# Fitting a minibinder to a Pseudonocardia VOC domain protein

This site poses a problem of mixed chemistry. Its strands, loops and helices place aromatic and aliphatic side chains among charged groups, so a binder must cover oily surfaces while offering partners to the polar atoms it takes away from water. The target is a VOC domain-containing protein from Pseudonocardia, and the binder is a helical design of 94 residues.

Target sequence: MGTATSGSGGTDRIIPVLTVSDIDDAAGFYARLAFDVVDRYDGYLILGKGDLELHLSEWDGHDPTRNAGTTYLRVPDAQTVYDDLREQLERDGCLYPVPASGLTPELTAGLRARVEAGVPTVRLHEIEDKPWGLREFAVIDPSGNAIHVGHPVVG

Starting binder sequence: MSDEERKKKFNELHKELVKSMAKLLQEQLAHMADPDGKDNEAGKQELAEKFAKVLEKLYKLVGLAAEPAEKEKVIDAGQTAYHLGVALEQIFLM

Folding the sequences together gives this model.
């Protein structure tokens, strides 16, 4: 929905603004989703991916476990995004895989231990076909923002 | 069941589900904002039980959906429920 066309759809845009603990760490995370830095200000970052735009706002007192920030990214092929993201996270040593159904008590304890030890950690849910008609997964950035990535499945 | 009965049940359950999800979100946000929330294990378990009930309603709604407009509402409800599930994870990580 980037450049205006002559038809309906116009130039109106809505741009998510997510709160993060550290914009440099966040820039690294969103680069794995192919978001590039467009502009940088003190404590504020503007990211772009084609026609998509995402803003990050830094807050020193941010607690990732008290964050309900979320964005939905609808893509043509969520499986390709997932496979690429998983490979990058594994290569970078920060992958924390989670079943599609979410954290178990054991995985919760493990995640707490990694975070307390200062180990860079990215929580990635397994991709699956959801009963509601999307093939989707969630990935949670280091600041607790959830990015849902999915595409419709014909049912 | 007739199509009229199915549509009526779908609309009623959808309204109940939306109300349940909205209330649960409010309760999750209140728990996150509470300075004592991280130590309130009983509260976390109550939220988990409510989330399980949201999922039960969602799955029933999926089974009732037949028309394209109904399937769109199910997609929206499912995405919302998934968000509530991730928020619950955050609460258990507190």
């Amino acid at each position: 929905m980037g450049t205006a066309t002559s038809g309906s759809g116009g130039t109106d845009r809505i741009i998510p603004v997510l709160t993060v603990s550290d914009i440099d760490d966040a820039a690294g995370f969103y680069a794995r989703l192919a978001f590039d830095v467009v502009d940088r200000y003190d404590g504020y970052l503007i990211l772009g991916k084609g026609d998509l735009e995402l803003h990050l706002s830094e807050w020193d007192g941010h607690d990732p476990t008290r964050n309900a920030g979320t964005t939905y990214l609808r893509v043509p092929d969520a499986q390709t995004v997932y496979d690429d993201l998983r490979e990058q996270l594994e290569r970078d040593g920060c992958l924390y895989p989670v079943p599609a159904s979410g954290l178990t008590p054991e995985l919760t304890a493990g995640l707490r231990a990694r975070v307390e030890a200062g180990v860079p950690t990215v929580r990635l849910h397994e991709i699956e076909d959801k009963p509601w008609g999307l093939r989707e997964f969630a990935v949670i950035d280091p600041s607790g923002n959830a990015i849902h990535v999915g595409h419709p499945v014909v049912g | 069941m007739s199509d009229e009965e199915r549509k009526k049940k779908f609309n009623e359950l959808h309204k109940e589900l939306v109300k349940s999800m909205a209330k649960l979100l409010q309760e999750q946000l209140a728990h996150m904002a509470d300075p004592d929330g991280k130590d309130n294990e009983a509260g976390k378990q109550e939220l988990a039980e409510k989330f399980a009930k949201v999922l039960e309603k969602l799955y029933k709604l999926v089974g009732l959906a037949a028309e394209p407009a109904e399937k769109e509402k199910v997609i929206d409800a499912g995405q919302t429920a998934y968000h509530l599930g991730v928020a619950l994870e955050q609460i258990f990580l507190m």

All structures and outcomes here come from computation, and none from measurement. Each mutant is made from the current lead, initially the starting binder, and compared with it. Residues belong to the binder unless marked as the target's.

## 1. M32W and Y82L

Is the M32W/Y82L mutant predicted to retain, exceed or fall short of the current lead's binding? It falls far short and is dropped.

Y82, on helix 3, nestles among target K130, W132, E136, F137 and H148, hydrogen bonding to target H125 and the backbone of target A138. Leucine keeps only part of that packing and neither bond, a plausible cause of the decline. On helix 1, W32 also shifts its packing from target R66 to A68, so the blame may be shared.

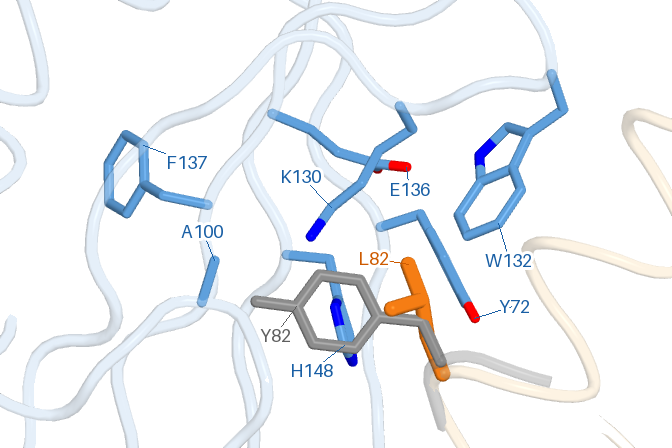
Y82L near target K130, W132, E136 and H148, with the old side chain gray, the new one orange and target residues blue. The close-ups each come from a single predicted structure, whose polar contacts are dashed; the text goes by what most predictions agree on, which may be fewer bonds.

## 2. D34N and Y82R

With D34N and Y82R, is predicted binding tightened or loosened? Loosened, by the look of it, so the lead stands.

R82 hydrogen bonds to target H125 and forms a salt bridge with target E136, but it gives up much of the ring's packing and brings positive charge near target K130. In a binder loop, N34 loses a backbone hydrogen bond to target R66. The new polar contacts apparently cannot cover these costs.

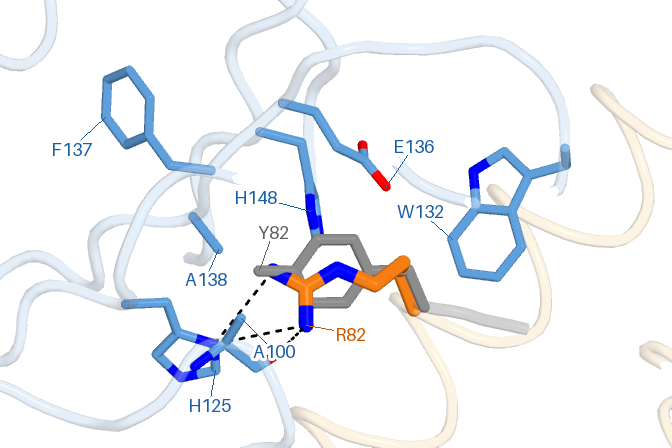
Y82R beside target A100, H125, W132 and E136.

## 3. M32I and Y82F

Would swapping the current lead for the M32I/Y82F mutant improve predicted binding? No, it is a setback.

I32 preserves methionine's contacts with target R66, although D34 loses its bond there. F82 keeps most of the aromatic packing, but without a hydroxyl it bonds to neither target H125 nor A138. This suggests that the pocket rewards tyrosine's polar tip as well as its ring.

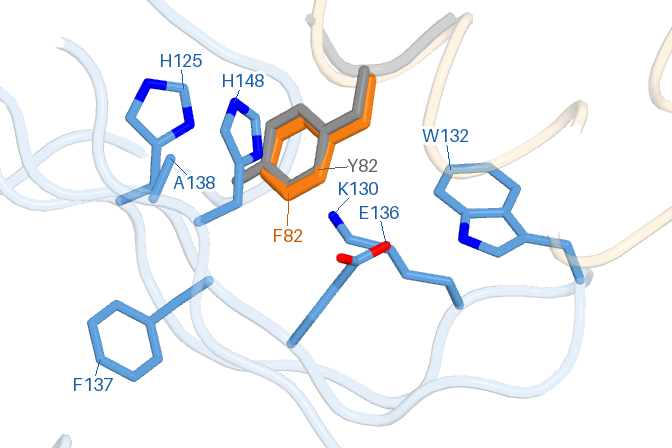
Y82F among target H125, W132, F137 and A138.

## 4. V74A and H83N

Does the V74A/H83N mutant retain, exceed or fall short of the lead's modelled binding? It roughly retains it, and the lead stays.

Both positions lie on helix 3. Alanine only grazes target W132, which valine rested against, though V62 now reaches that ring. N83 stays against target T70 and adds hydrogen bonds to target T70 and H148. The gains and losses may cancel, or each may be small.

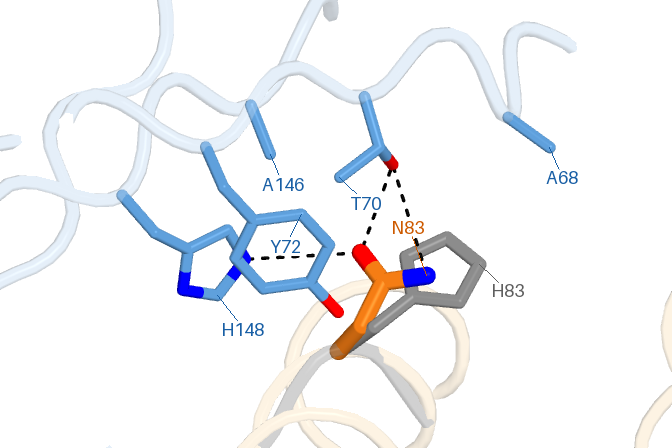
H83N near target T70, Y72 and H148.

## 5. Q90I and F92L

Do Q90I and F92L tighten or loosen computed binding? They appear to loosen it, and neither is kept.

Near the end of helix 3, Q90 hydrogen bonds to target R123 and the backbone of target P64. Isoleucine has no amide and merely leans on target T65. L92 loses a backbone hydrogen bond to target R112. Both mutations remove polar links, and this mutant alone cannot separate their effects.

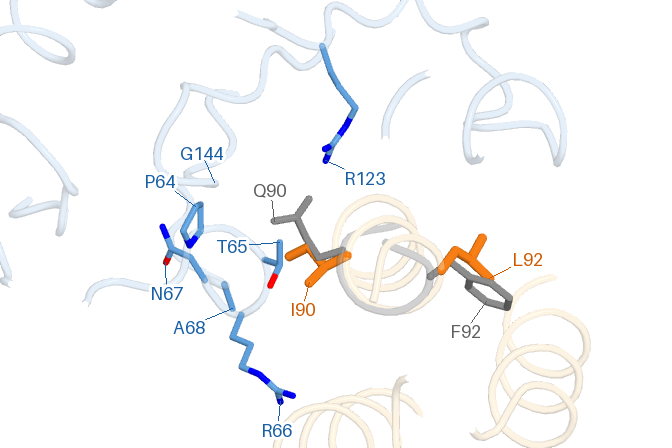
Q90I and F92L with target P64, T65, N67 and R123.

## 6. T80W and Q90Y

Would the T80W/Q90Y mutant be expected to improve on the current lead? No, it is a large setback.

Position 80 on helix 3 only brushes target Y72, before and after. Y90 lies against target R123 and bonds to the backbone of target G144, but glutamine's hydrogen bonds are gone. V86 also parts from target I140, and contacts with target R66 thin out, suggesting that the bulkier mutant sits less well.

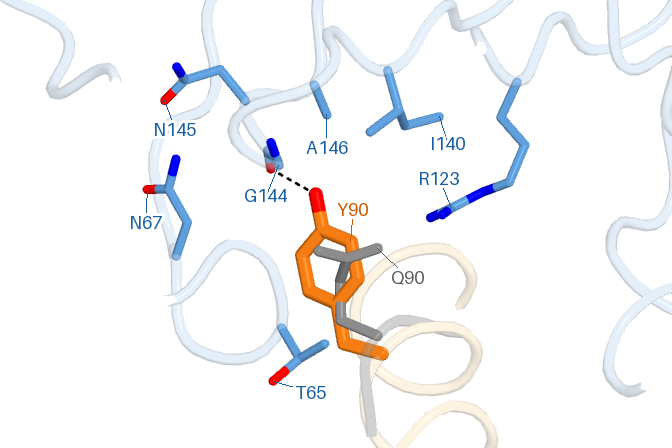
Q90Y beside target R123, I140 and G144.

## 7. L58F and Q90Y

Is the L58F/Q90Y mutant predicted to match, exceed or fall short of the lead's binding? It falls far short.

In the lead, L58 on helix 2 rests against target W132. The mutant cannot be placed reliably on the target, so its contacts offer no explanation. Q90Y recurs from the previous large setback, which casts suspicion on it without clearing L58F.

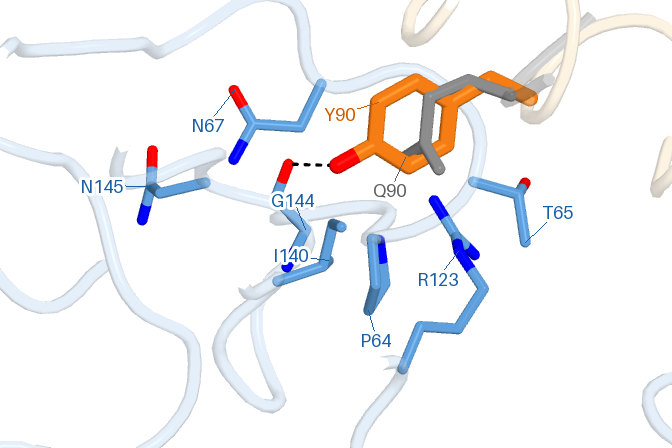
Q90Y with target P64, T65, R123 and G144.

## 8. L55M and F92L

With L55M and F92L, is modelled binding tightened or loosened? Seemingly neither, and the lead is unchanged.

M55 on helix 2 just reaches target W132, where leucine had no lasting contact. L92 again loses the backbone bond to target R112 and only skims target T108. Since F92L is tolerated here, Q90I becomes the likelier cause of the decline in mutant 5.

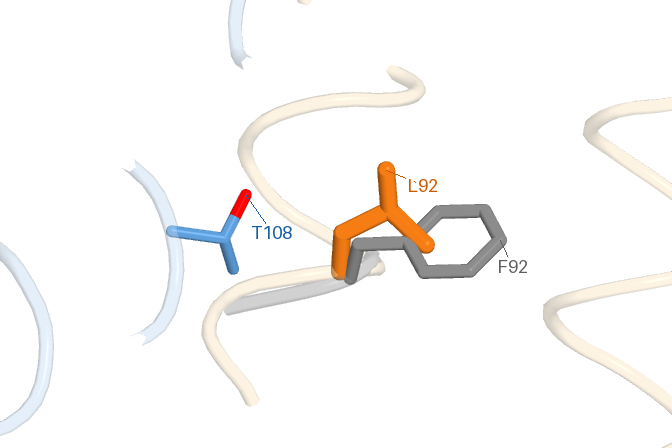
F92L near target T108.

## 9. H31F and I75M

Would swapping the lead for the H31F/I75M mutant improve predicted binding? Yes, it is an improvement, and both mutations are carried forward.

I75 on helix 3 touches target L134. The longer, flexible methionine keeps that contact and extends to target G133. Position 31 on helix 1 has no persistent target contact in either form. The added packing is the more visible explanation, though F31 could act within the binder.

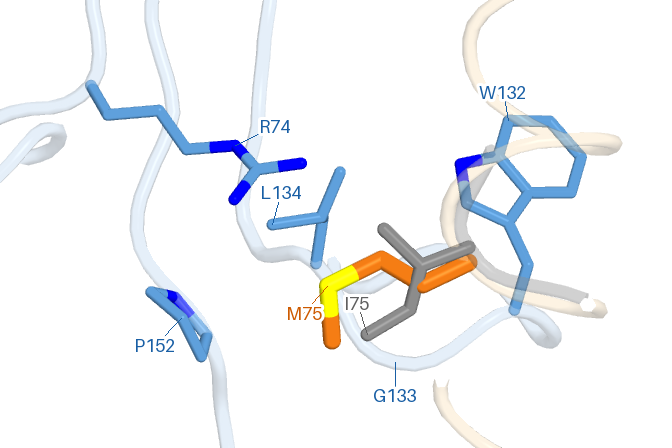
I75M beside target G133, L134 and P152.

## 10. E67T and H83N

Does the E67T/H83N mutant retain, exceed or fall short of the current lead's computed binding? It about retains it and is not adopted.

Loop position 67 makes no stable contact with the target as either residue. N83 again adds hydrogen bonds to target T70 and H148, again without a net gain. Perhaps those bonds only repay the cost of stripping water from the polar groups.

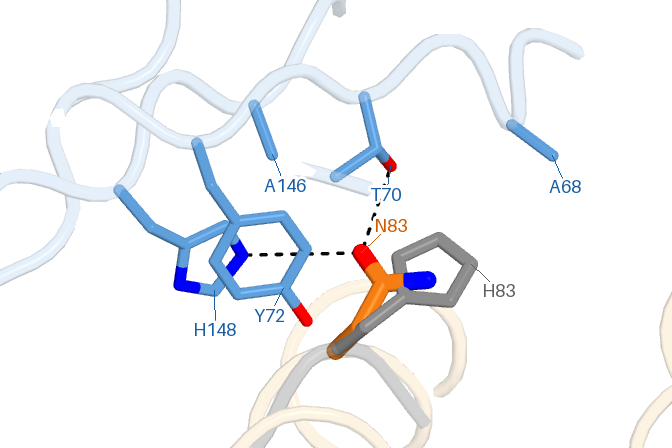
H83N with target A68, T70 and H148.

## 11. M75V and Y82F

With M75V and Y82F, is binding expected to tighten or loosen? It looks looser, so M75 and Y82 stay.

The shorter V75 touches target L134 but no longer G133. F82 again lacks the hydrogen bonds to target H125 and A138, and the terminal M94 loses its packing against target T65 and R66. Both mutants containing Y82F fare worse, which supports a role for the hydroxyl, although neither isolates it.

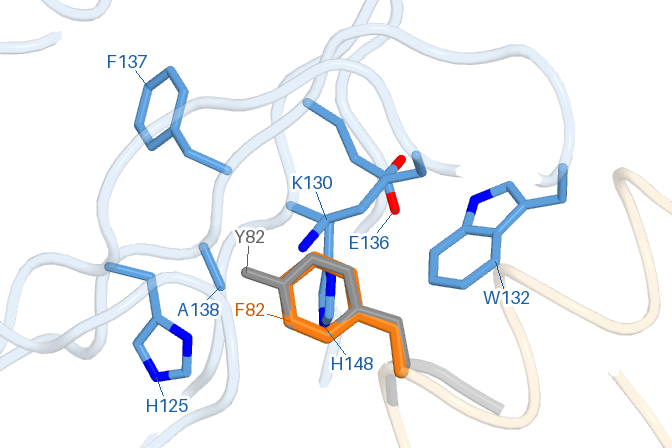
Y82F surrounded by target H125, E136, A138 and H148.

## 12. Q79H and E89K

Would replacing the lead with the Q79H/E89K mutant improve modelled binding? No, it is a major setback.

On helix 3, E89 forms a salt bridge with target R123 and hydrogen bonds to target H125 and the backbone of target L103. Lysine loses all of these, and Y82 also separates from target H125. On the same helix, H79 trades a hydrogen bond to target R74 for one to target E136. The charge reversal seems the greater disruption.

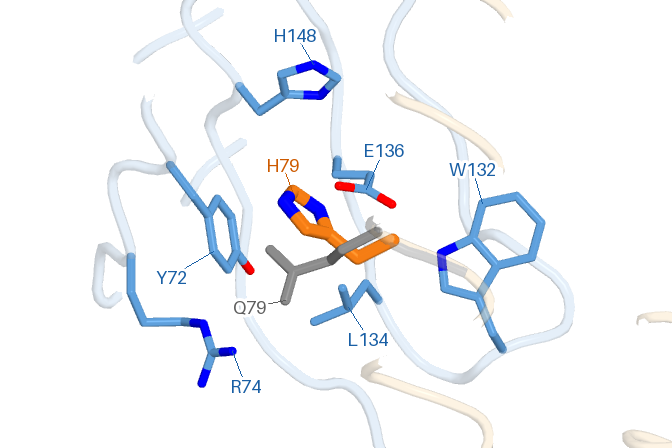
Q79H among target Y72, R74, L134 and E136.

## 13. L29I and E89Q

Is the L29I/E89Q mutant predicted to retain, exceed or fall short of the lead's binding? It falls short.

Q89 still touches target L103 and bonds to target H125, but loses the salt bridge to target R123 and the bond to the target backbone. On helix 1, L29I removes only a glancing contact with target A68. Glutamine is close to glutamate in shape, so the negative charge probably matters.

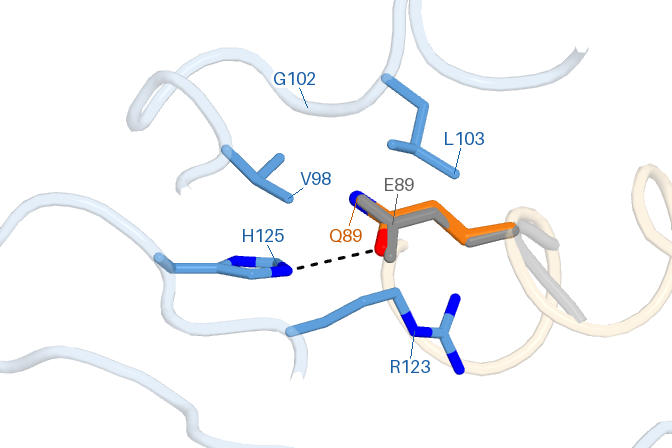
E89Q beside target L103, R123 and H125.

## 14. P35S and E72D

Do P35S and E72D tighten or loosen predicted binding? Apparently neither, so the lead remains.

Loop position 35 skirts target R66 as either proline or serine, and neither acid at position 72 on helix 3 engages the target consistently. An unchanged outcome fits these peripheral locations.

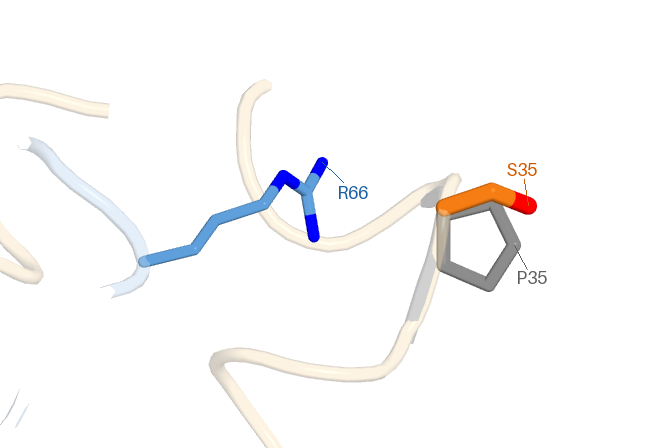
P35S near target R66.

## 15. V62W and G78W

Would moving to the V62W/G78W mutant improve computed binding? No, it is a severe setback.

G78 on helix 3 lies just at the edge of target W132. Tryptophan here presses against target P131 and W132, while L58, Y59, V74 and position 62 on helix 2 all lose their hold on that loop. New contacts appear, including a salt bridge from E41 to target R112, but the added bulk seems to displace a better-fitting arrangement.

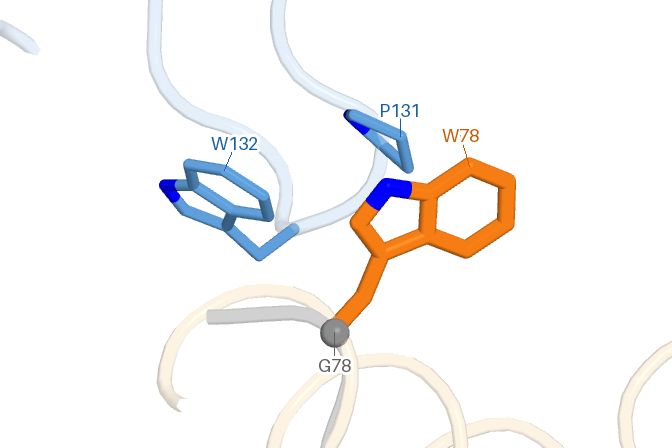
G78W with target P131 and W132, the old binder overlaid on the new pose.

## 16. H83S and A87L

Does the H83S/A87L mutant retain, exceed or fall short of the lead's predicted binding? It exceeds it and becomes the current lead.

S83 exchanges histidine's packing against target T70 for a hydrogen bond to target Y72. One turn along helix 3, L87 reaches target A68, where alanine had no regular contact, while M94 slips off target R66. Shrinking one side chain and enlarging its neighbour may suit this surface, but neither mutation can be credited alone.

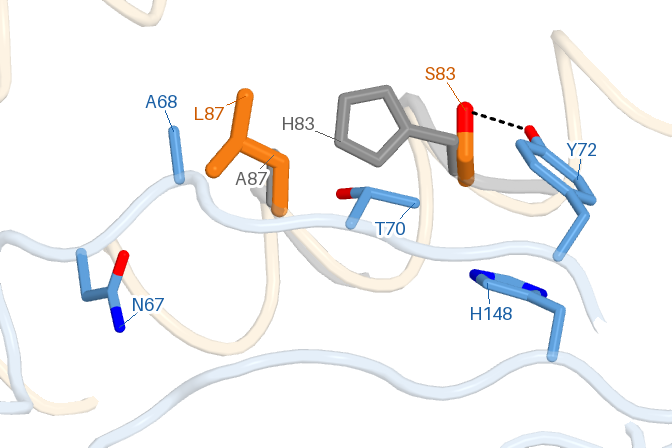
H83S and A87L near target A68, T70 and Y72.

## 17. Q79M and E89Y

With Q79M and E89Y, is modelled binding tightened or loosened? Loosened, it seems, and both are discarded.

M79 stays against target Y72 and L134 but loses the hydrogen bonds to target Y72 and R74. Y89 covers target G102, L103 and H125 without glutamate's salt bridge or hydrogen bonds, and Y82 loses contact with target H125. Packing appears to be a poor substitute for these polar links.

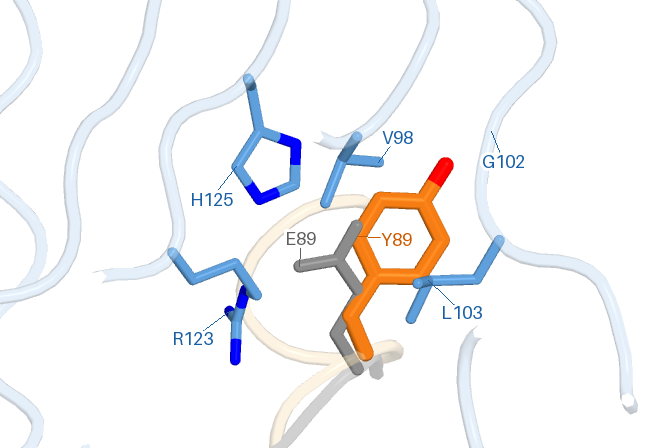
E89Y among target G102, L103, R123 and H125.

## 18. M75W and L93R

Would swapping the current lead for the M75W/L93R mutant improve predicted binding? No, it is a large setback.

W75 touches target G133, L134 and P152, as methionine does in this lead. L93, at the end of helix 3, sits among target L103, T108 and L111. Arginine keeps only target L111 from that group and, despite new contacts with target T65 and R112, puts positive charge near target R123. L93R is therefore the likelier cause.

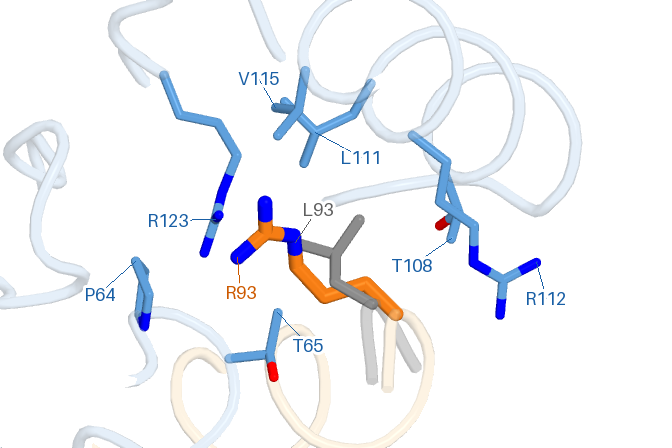
L93R with target T65, T108, L111, R112 and R123.

## The final design

The best design overall is mutant 16, which carries H31F, I75M, H83S and A87L. It is predicted to bind far better than the starting binder, and its interface is modelled with confidence.

Final binder sequence: MSDEERKKKFNELHKELVKSMAKLLQEQLAFMADPDGKDNEAGKQELAEKFAKVLEKLYKLVGLAAEPAEKEKVMDAGQTAYSLGVLLEQIFLM

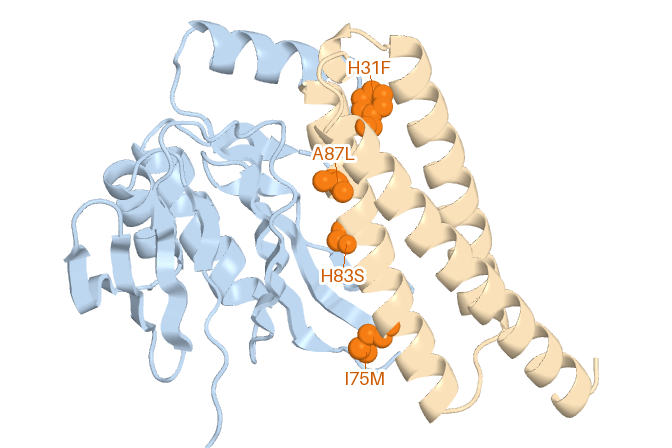
The final complex, with the target pale blue, the binder pale orange and side chains that differ from the start as orange spheres.

## What this target wants from a binder

The predictions favor an interface carried by helix 3, though paired mutations make each preference an inference. They favor tyrosine at 82, with its ring enclosed and its hydroxyl within reach of target H125 and A138. Glutamate at 89 and glutamine at 90 suit target R123 and the nearby backbone. Glutamine at 79 links to target R74, but is only ever changed alongside position 89.

Around these polar anchors, the predictions favor methionine at 75, serine at 83 paired with leucine at 87, and leucine at 93. They also favor leaving L58, Y59, V62 and a small residue at 78 to accommodate target P131 and W132. The changes to avoid are removing the hydroxyl at 82 or the negative charge at 89, replacing the amide at 90 with a hydrophobic or aromatic group, bringing positive charge near target K130 or R123, and crowding the target's P131–W132 loop with large rings.